# Designing a nanobody against an ESAT-6-like protein

Target, an ESAT-6-like protein from Schumannella: MAKYSVDSDEVLAAAASVSQAIDRIRTDVSTLNTRIQNLQGSWQGSASTQFQGAAQKWSLSQTSVQESLAALKSALDVAAQSYDEAESSATRMFAG

Starting nanobody, numbered sequentially along the chain: QVQLQESGGGLVQPGGSLRLSCAASGRISSLYFMSWFRQAPGKEREFVATAFSRRDRTFYADSVQGRFTVSRDNAKNTVYLQMNSLKPEDTAVYYCAIYQLSPDLGGSWYWGQGTQVTVSS

A model of the two together, with the target as the first chain:
Amino acid sequence: MAKYSVDSDEVLAAAASVSQAIDRIRTDVSTLNTRIQNLQGSWQGSASTQFQGAAQKWSLSQTSVQESLAALKSALDVAAQSYDEAESSATRMFAG
Amino acid sequence: QVQLQESGGGLVQPGGSLRLSCAASGRISSLYFMSWFRQAPGKEREFVATAFSRRDRTFYADSVQGRFTVSRDNAKNTVYLQMNSLKPEDTAVYYCAIYQLSPDLGGSWYWGQGTQVTVSS
């Protein structure tokens, strides 16, 4: 029987790996944000103004990154389901 | 939603064997796989082995290939890890995990509490 280049197990495993990467990124971002907040609370002077601007841009970007990662995981989950259904249909056809 | 319970850890001499079990209970979807991970002191958690629910298909980390065998008992929703030819570097807390895909919740990881395996003379 012909095999697709990727099967449903491989797609599901990829989705699972992306899910773990998202969790690691969330943890690292949380740590980074704590460090940024600590600096914002204690740092003064003109260099601090430049830092505050960069921190604000980072804060805005976080939401976009989180949304993109969630979309990627969702697409892989959906693909895993679709591949599983297609493989099950093909198996029934050839088993008959 | 799903609860995982590992068992079978313990102290064993190099060259010995252990068999770990992981029983899954609660809401288990039709599309999932179960994996074993381990974490040694001072190290990051690492992948050990995977057993898929729909196929008789398994994956192993290179470091355990040929020594460890993962298997499953679908009637009991249980996976096993048979560990042979154990080495001191296999010493770690072993975690069972499941990644399952459900229509309501999407894909999610669920983790057990872990069971200690110690390989020492």
């Amino acid at each position: 029987m012909a095999k697709y280049s990727v099967d449903s197990d491989e797609v599901l495993a990829a989705a699972a790996s992306v899910s773990q990467a998202i969790d690691r990124i969330r943890t690292d971002v949380s740590t980074l944000n704590t460090r940024i907040q600590n600096l914002q609370g204690s740092w003064q002077g003109s260099a601090s103004t430049q830092f505050q601007g960069a921190a604000q841009k980072w804060s805005l970007s976080q939401t976009s990154v989180q949304e993109s990662l969630a979309a990627l995981k969702s697409a892989l989950d959906v693909a895993a389901q679709s591949y599983d259904e297609a493989e099950s249909s093909a198996t029934r056809m050839f088993a008959g | 939603q799903v609860q995982l319970q590992e068992s079978g850890g313990g102290l064993v001499q190099p060259g010995g064997s252990l068999r770990l079990s992981c029983a899954a209970s609660g809401r288990i979807s039709s599309l999932y796989f179960m994996s074993w991970f381990r974490q040694a002191p001072g190290k990051e958690r690492e992948f050990v082995a995977t057993a898929f629910s729909r196929r008789d298909r398994t994956f192993y980390a290179d470091s355990v290939q040929g020594r460890f065998t993962v298997s499953r008992d679908n009637a009991k929703n249980t996976v096993y890890l048979q560990m042979n030819s154990l080495k001191p570097e296999d010493t770690a807390v072993y975690y069972c995990a499941i990644y399952q895909l459900s229509p309501d919740l999407g894909g999610s990881w669920y983790w057990g509490q872990g069971t200690q395996v110690t390989v020492s003379s």

All structures and effects on binding described here are computed predictions, not measurements.

1. What does Y99V in the binder's CDR3 do? The design is expected to be a much weaker binder and is not carried forward. Y99 lies against target L12, A15 and A16 and hydrogen-bonds to target D77. Valine has neither its reach nor its hydroxyl, which may explain why no reliable bound arrangement emerges.

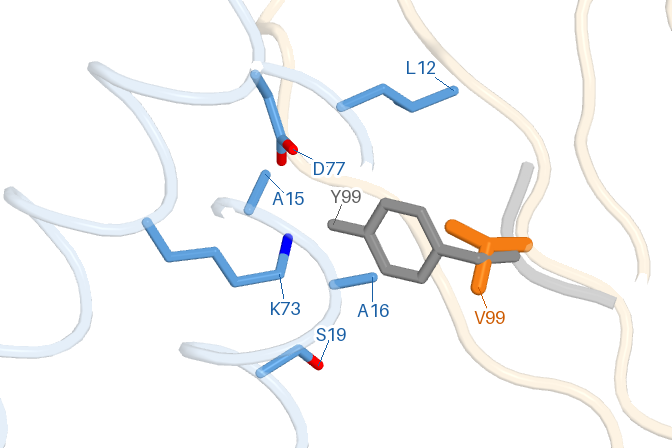
Y99V overlaid on the earlier design's pose near target L12, A15, A16 and D77, with the old side chain gray, the new one orange and target residues blue. Here and below, any dashes link polar atoms that lie close in one sampled model; some don't hold up in repeat predictions, and the text doesn't count them.

2. How does Y32F+R54Q, in CDR1 and CDR2, fare? Predicted binding is about the same, so the start remains the running best. Either ring at binder position 32 only grazes target L12. Glutamine trades R54's salt bridge to target D84 for a hydrogen bond, suggesting that a neutral polar partner can serve here.

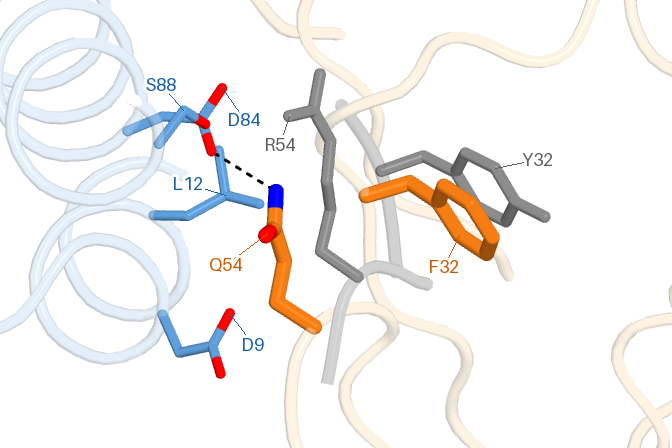
Y32F+R54Q with target D9, L12, D84 and S88.

3. And Y32K+Y99F? A much weaker binder is expected, and both replacements are dropped. The design finds no dependable pose. Phenylalanine keeps Y99's ring but lacks the hydroxyl for target D77, a plausible cause, although the lysine may share responsibility.

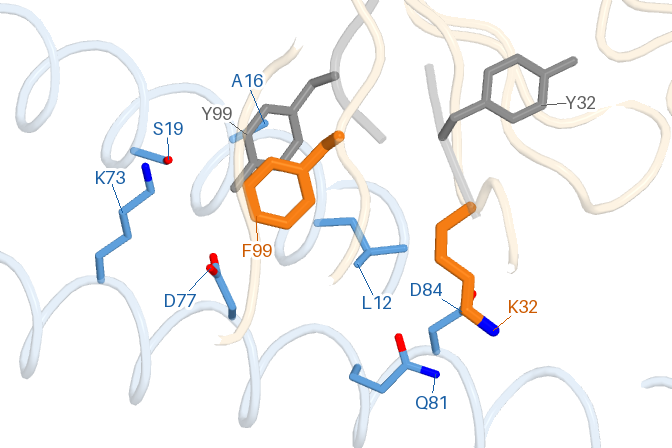
Y32K+Y99F with target residues including L12, A16 and D77.

4. What comes of L31F in CDR1? This design is expected to be a stronger binder and becomes the running best. Phenylalanine keeps leucine's contacts with target L12, A80 and D84 and also reaches S8. Its broader nonpolar face probably covers this patch between helices more fully.

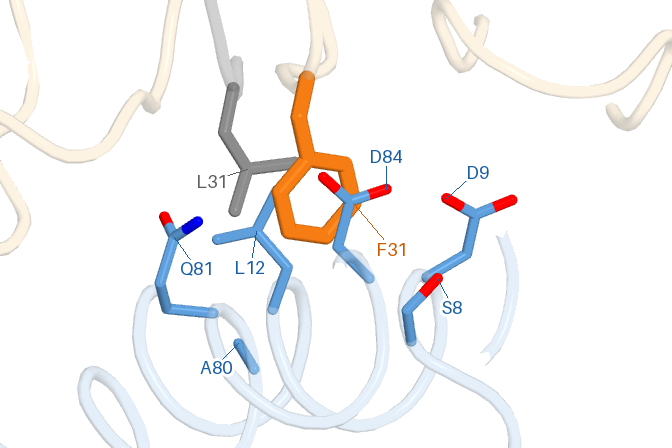
L31F with target residues including S8, L12, A80 and D84.

5. Now take F33W+R55Y, in CDR1 and CDR2: what follows? Predicted binding is far weaker, so neither stays. F33 rests on target L12, A13 and A16, while R55 forms salt bridges with target D7, D9 and E87. The new design has no trustworthy placement. Tryptophan's bulk, the lost positive charge or both could be responsible.

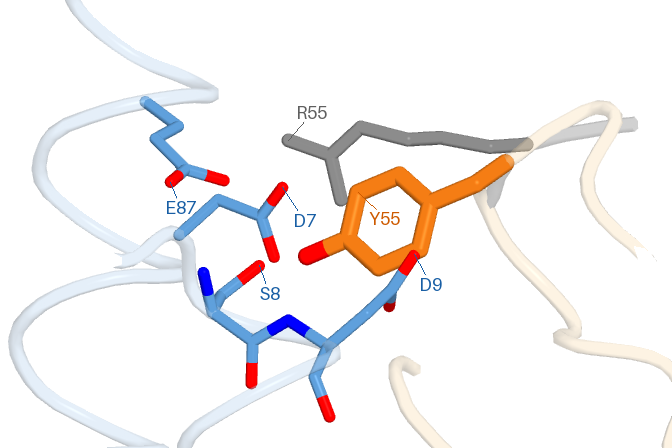
R55Y overlaid on the earlier design's pose, with target D7, S8, D9 and E87.

6. What about F33Y alone? Expected binding hardly changes, and the running best stands. Tyrosine covers target L12, A13 and A16 just as phenylalanine does, and its hydroxyl finds no hydrogen-bond partner on the target. Binder Y99 gains a contact with target S19, without evident benefit.

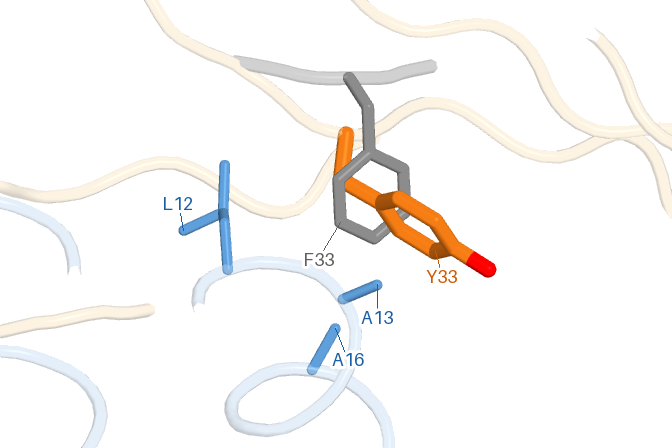
F33Y with target L12, A13 and A16.

7. Where does F31R+F33A lead? It is expected to give a much weaker binder and is set aside. R31 hydrogen-bonds to target S8 and forms salt bridges with D9 and D84, but leaves A80. The binder's A33 reaches only target L12, giving up A13 and A16. Lost nonpolar cover seems to outweigh the new bonds, including a salt bridge from binder R57 to target E10.

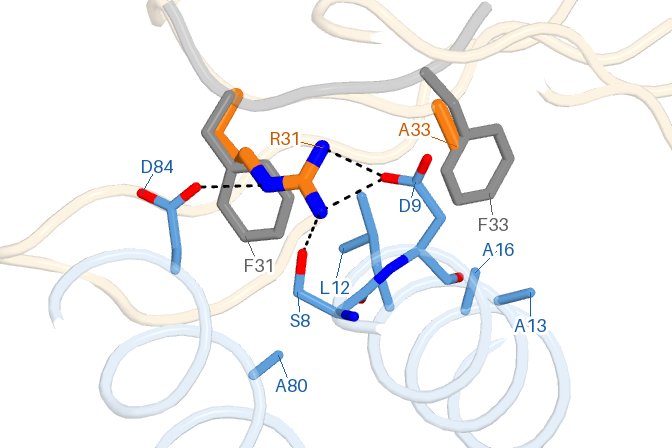
F31R+F33A with target residues including D9, L12, A13, A16 and D84.

8. How does Y32N+F33L compare? A stronger binder is expected, and this becomes the running best, with L31F retained. N32 still only brushes target L12, and L33 keeps target L12, A13 and A16. Elsewhere, binder Y99, L101 and W111 gain contacts with target S19, A80 and Q20, respectively. The smaller side chains may let the nanobody settle closer, but neither can be credited alone.

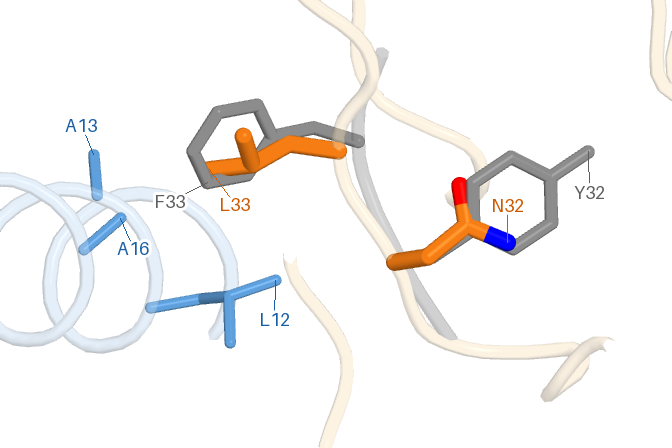
Y32N+F33L with target L12, A13 and A16.

9. What is the effect of L105S in CDR3? The design is expected to bind about as well and is not adopted. Neither leucine nor serine holds a lasting contact with the target, so making this position polar seems to cost the interface nothing.

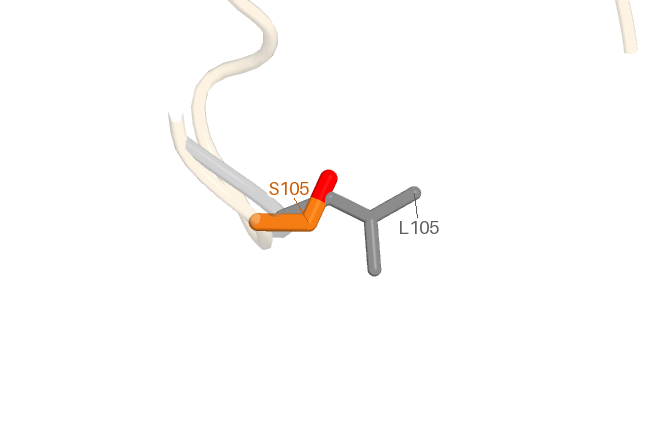
L105S, with no target residue close enough to draw.

10. And S102N, in the same loop? Predicted strength stays level, leaving the running best in place. Asparagine offers a longer polar side chain, but like serine it finds no steady partner on the target.

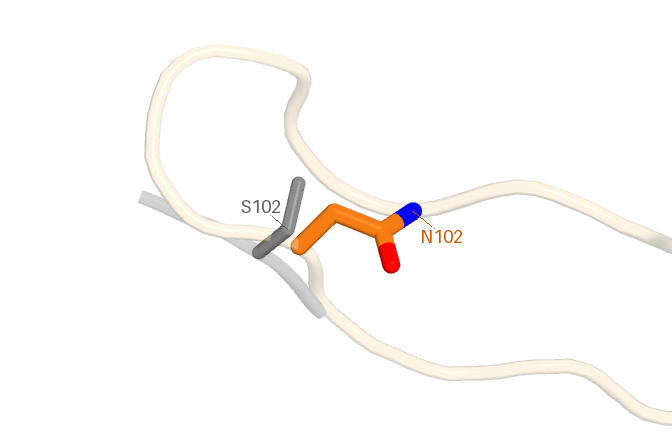
S102N, with no target residue within drawing range.

11. What happens with S29G in CDR1? No real change in binding is expected, and serine stays. Glycine allows a more flexible backbone, but neither residue consistently touches the target.

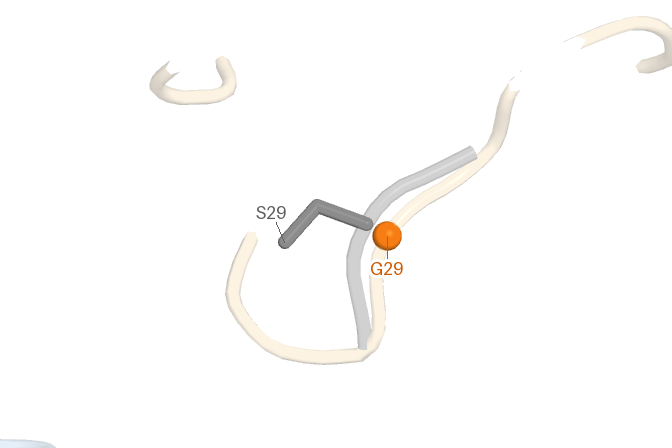
S29G, without any target residue near enough to show.

12. How does the CDR3 pair S102N+S108K do? It is expected to be an equally good binder and is not kept. Lysine adds a positive charge against an acidic target, yet neither position engages the target before or after. Charge probably needs a nearby partner to help.

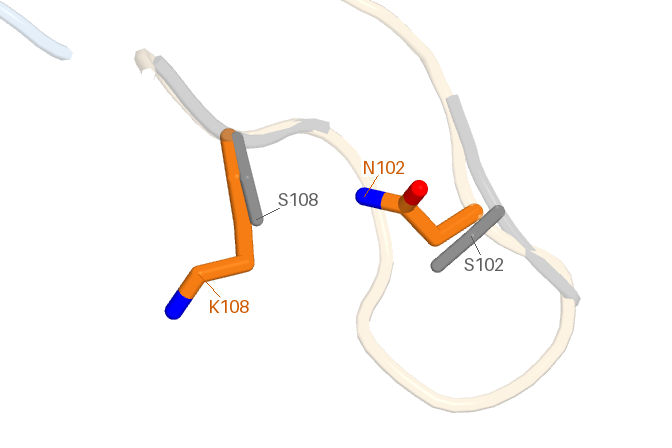
S102N+S108K, with no target residue close enough to appear.

13. What does S29G+Q100L bring? The binding prediction is essentially unchanged, as is the running best. Neither position makes a stable target contact. Although it sits between binder Y99 and L101, which both do, the new leucine finds no target surface to cover.

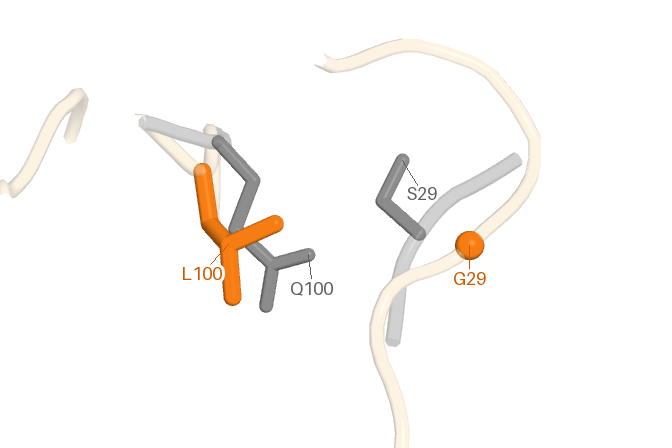
S29G+Q100L, with no target residue in range to draw.

14. What results from F31L+L101Y? The design is expected to be a comparable binder, so F31 and L101 remain. L31 keeps phenylalanine's partners, target S8 included. In CDR3, L101 touches target L12, D77, A80 and Q81, whereas tyrosine retains only D77. Binder L33 also loses target A16, and binder W111 loses target Q20. The contacts do not explain why these losses cost so little.

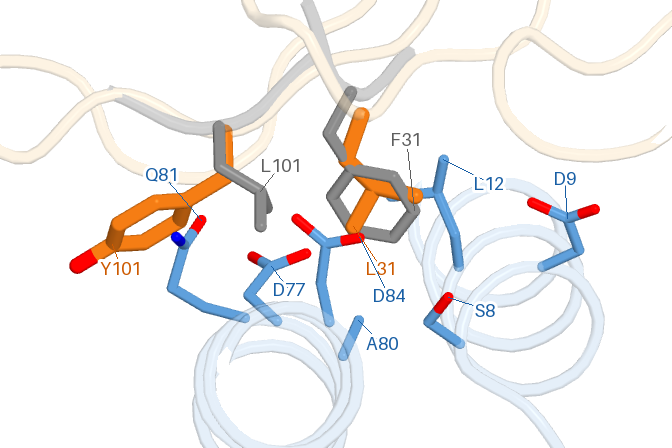
F31L+L101Y with target residues including L12, D77, A80 and Q81.

15. What if the replacements are S29G+S102N? Together, as separately, they leave expected binding about level and are not carried forward. Both remain without regular target contacts. Binder W111 loses target Q20, suggesting that this framework contact is dispensable.

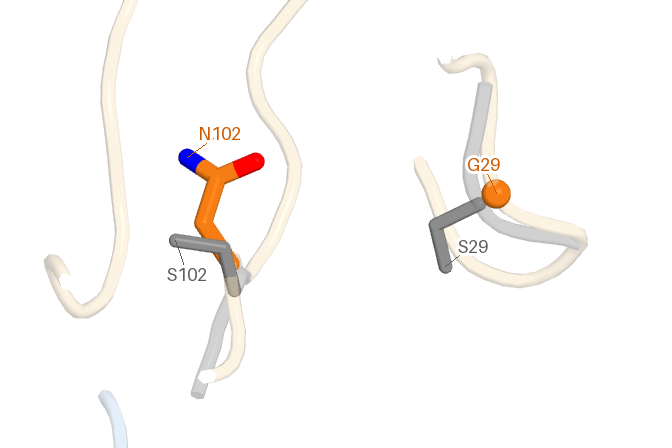
S29G+S102N, with no target residue near enough to include.

16. How does F31S+R57Y, in CDR1 and CDR2, turn out? It is expected to be a far weaker binder, and the running best holds. Serine keeps only target D84, giving up S8, L12 and A80. Tyrosine loses R57's salt bridge to target D7 and just skims D9. Binder R55 also loses its packing against target D7 and its hydrogen bond to S8. Lost nonpolar cover and lost charge may both contribute.

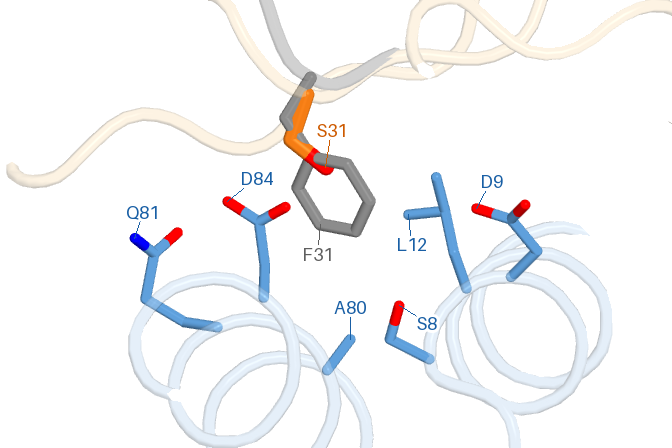
F31S with target residues including S8, L12, A80 and D84.

17. What about F31R+R55Y? Much weaker binding is predicted, so the pair is discarded. R31 forms salt bridges with target D9, D84 and E87 but leaves L12 and A80. Y55 touches target D9 and hydrogen-bonds to E87, in place of arginine's salt bridges to D7, D9 and E87. Binder L101 loses target Q81. Moving the positive charge to position 31 apparently cannot make up for these losses.

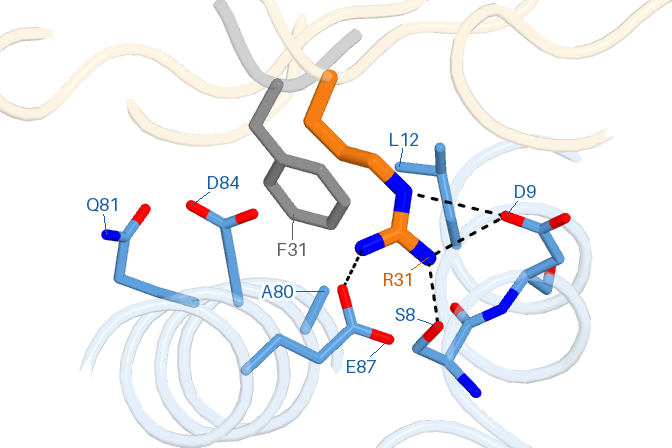
F31R with target residues including D9, L12, A80, D84 and E87.

18. What does F31W+R57N do? A weaker binder is expected, and neither replacement is kept. Tryptophan preserves phenylalanine's contacts and adds a hydrogen bond to target D9. Asparagine also bonds to target D9, but R57's salt bridge to D7 is gone. Binder R55 stops packing against target D7 and D9, and binder W111 leaves target Q20. The lost charge is a plausible cause, though the larger ring may contribute.

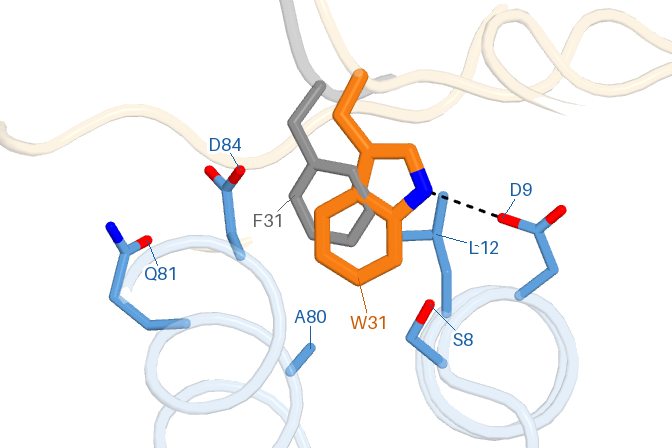
F31W with target residues including S8, D9, L12, A80 and D84.

The best design overall is design 8, carrying L31F+Y32N+F33L. It is expected to be a much stronger binder than the start, with moderate confidence in its modelled interface.

Final sequence: QVQLQESGGGLVQPGGSLRLSCAASGRISSFNLMSWFRQAPGKEREFVATAFSRRDRTFYADSVQGRFTVSRDNAKNTVYLQMNSLKPEDTAVYYCAIYQLSPDLGGSWYWGQGTQVTVSS

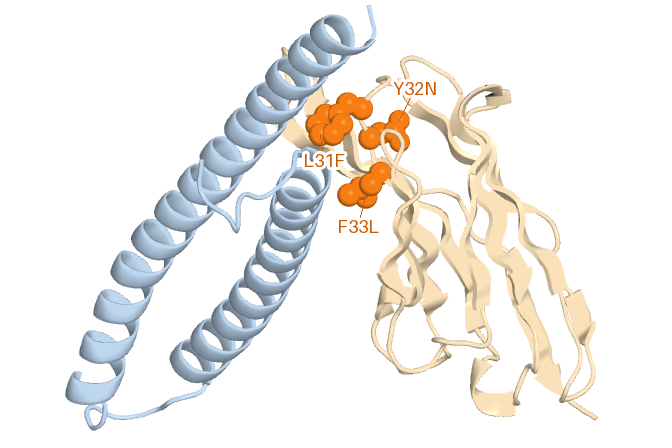
The final complex, with the target pale blue, the binder pale orange and side chains that differ from the start as orange spheres.

The predictions favor nonpolar cover over the target's helical patch of L12, A13, A15, A16 and A80. On the binder, that means phenylalanine at 31, leucine at 33 alongside N32, and tyrosine at 99, whose hydroxyl can bond to target D77. Binder L101 extends this cover, though a design with tyrosine there fares similarly.

At the target's acidic edge of D7, D9 and E87, the predictions favor keeping binder R55 and R57, although each is replaced only together with another residue. Binder position 54 appears to accept arginine or glutamine opposite target D84. The binder's F37, F52, W109 and G107 backbone also contact the target but are untested.

The predictions argue against replacing binder Y99 and, with less certainty because the replacements come in pairs, against arginine or serine at 31 and alanine or tryptophan at 33. The replacements tried at binder positions 29, 100, 102, 105 and 108 make no steady target contact and bring no predicted gain.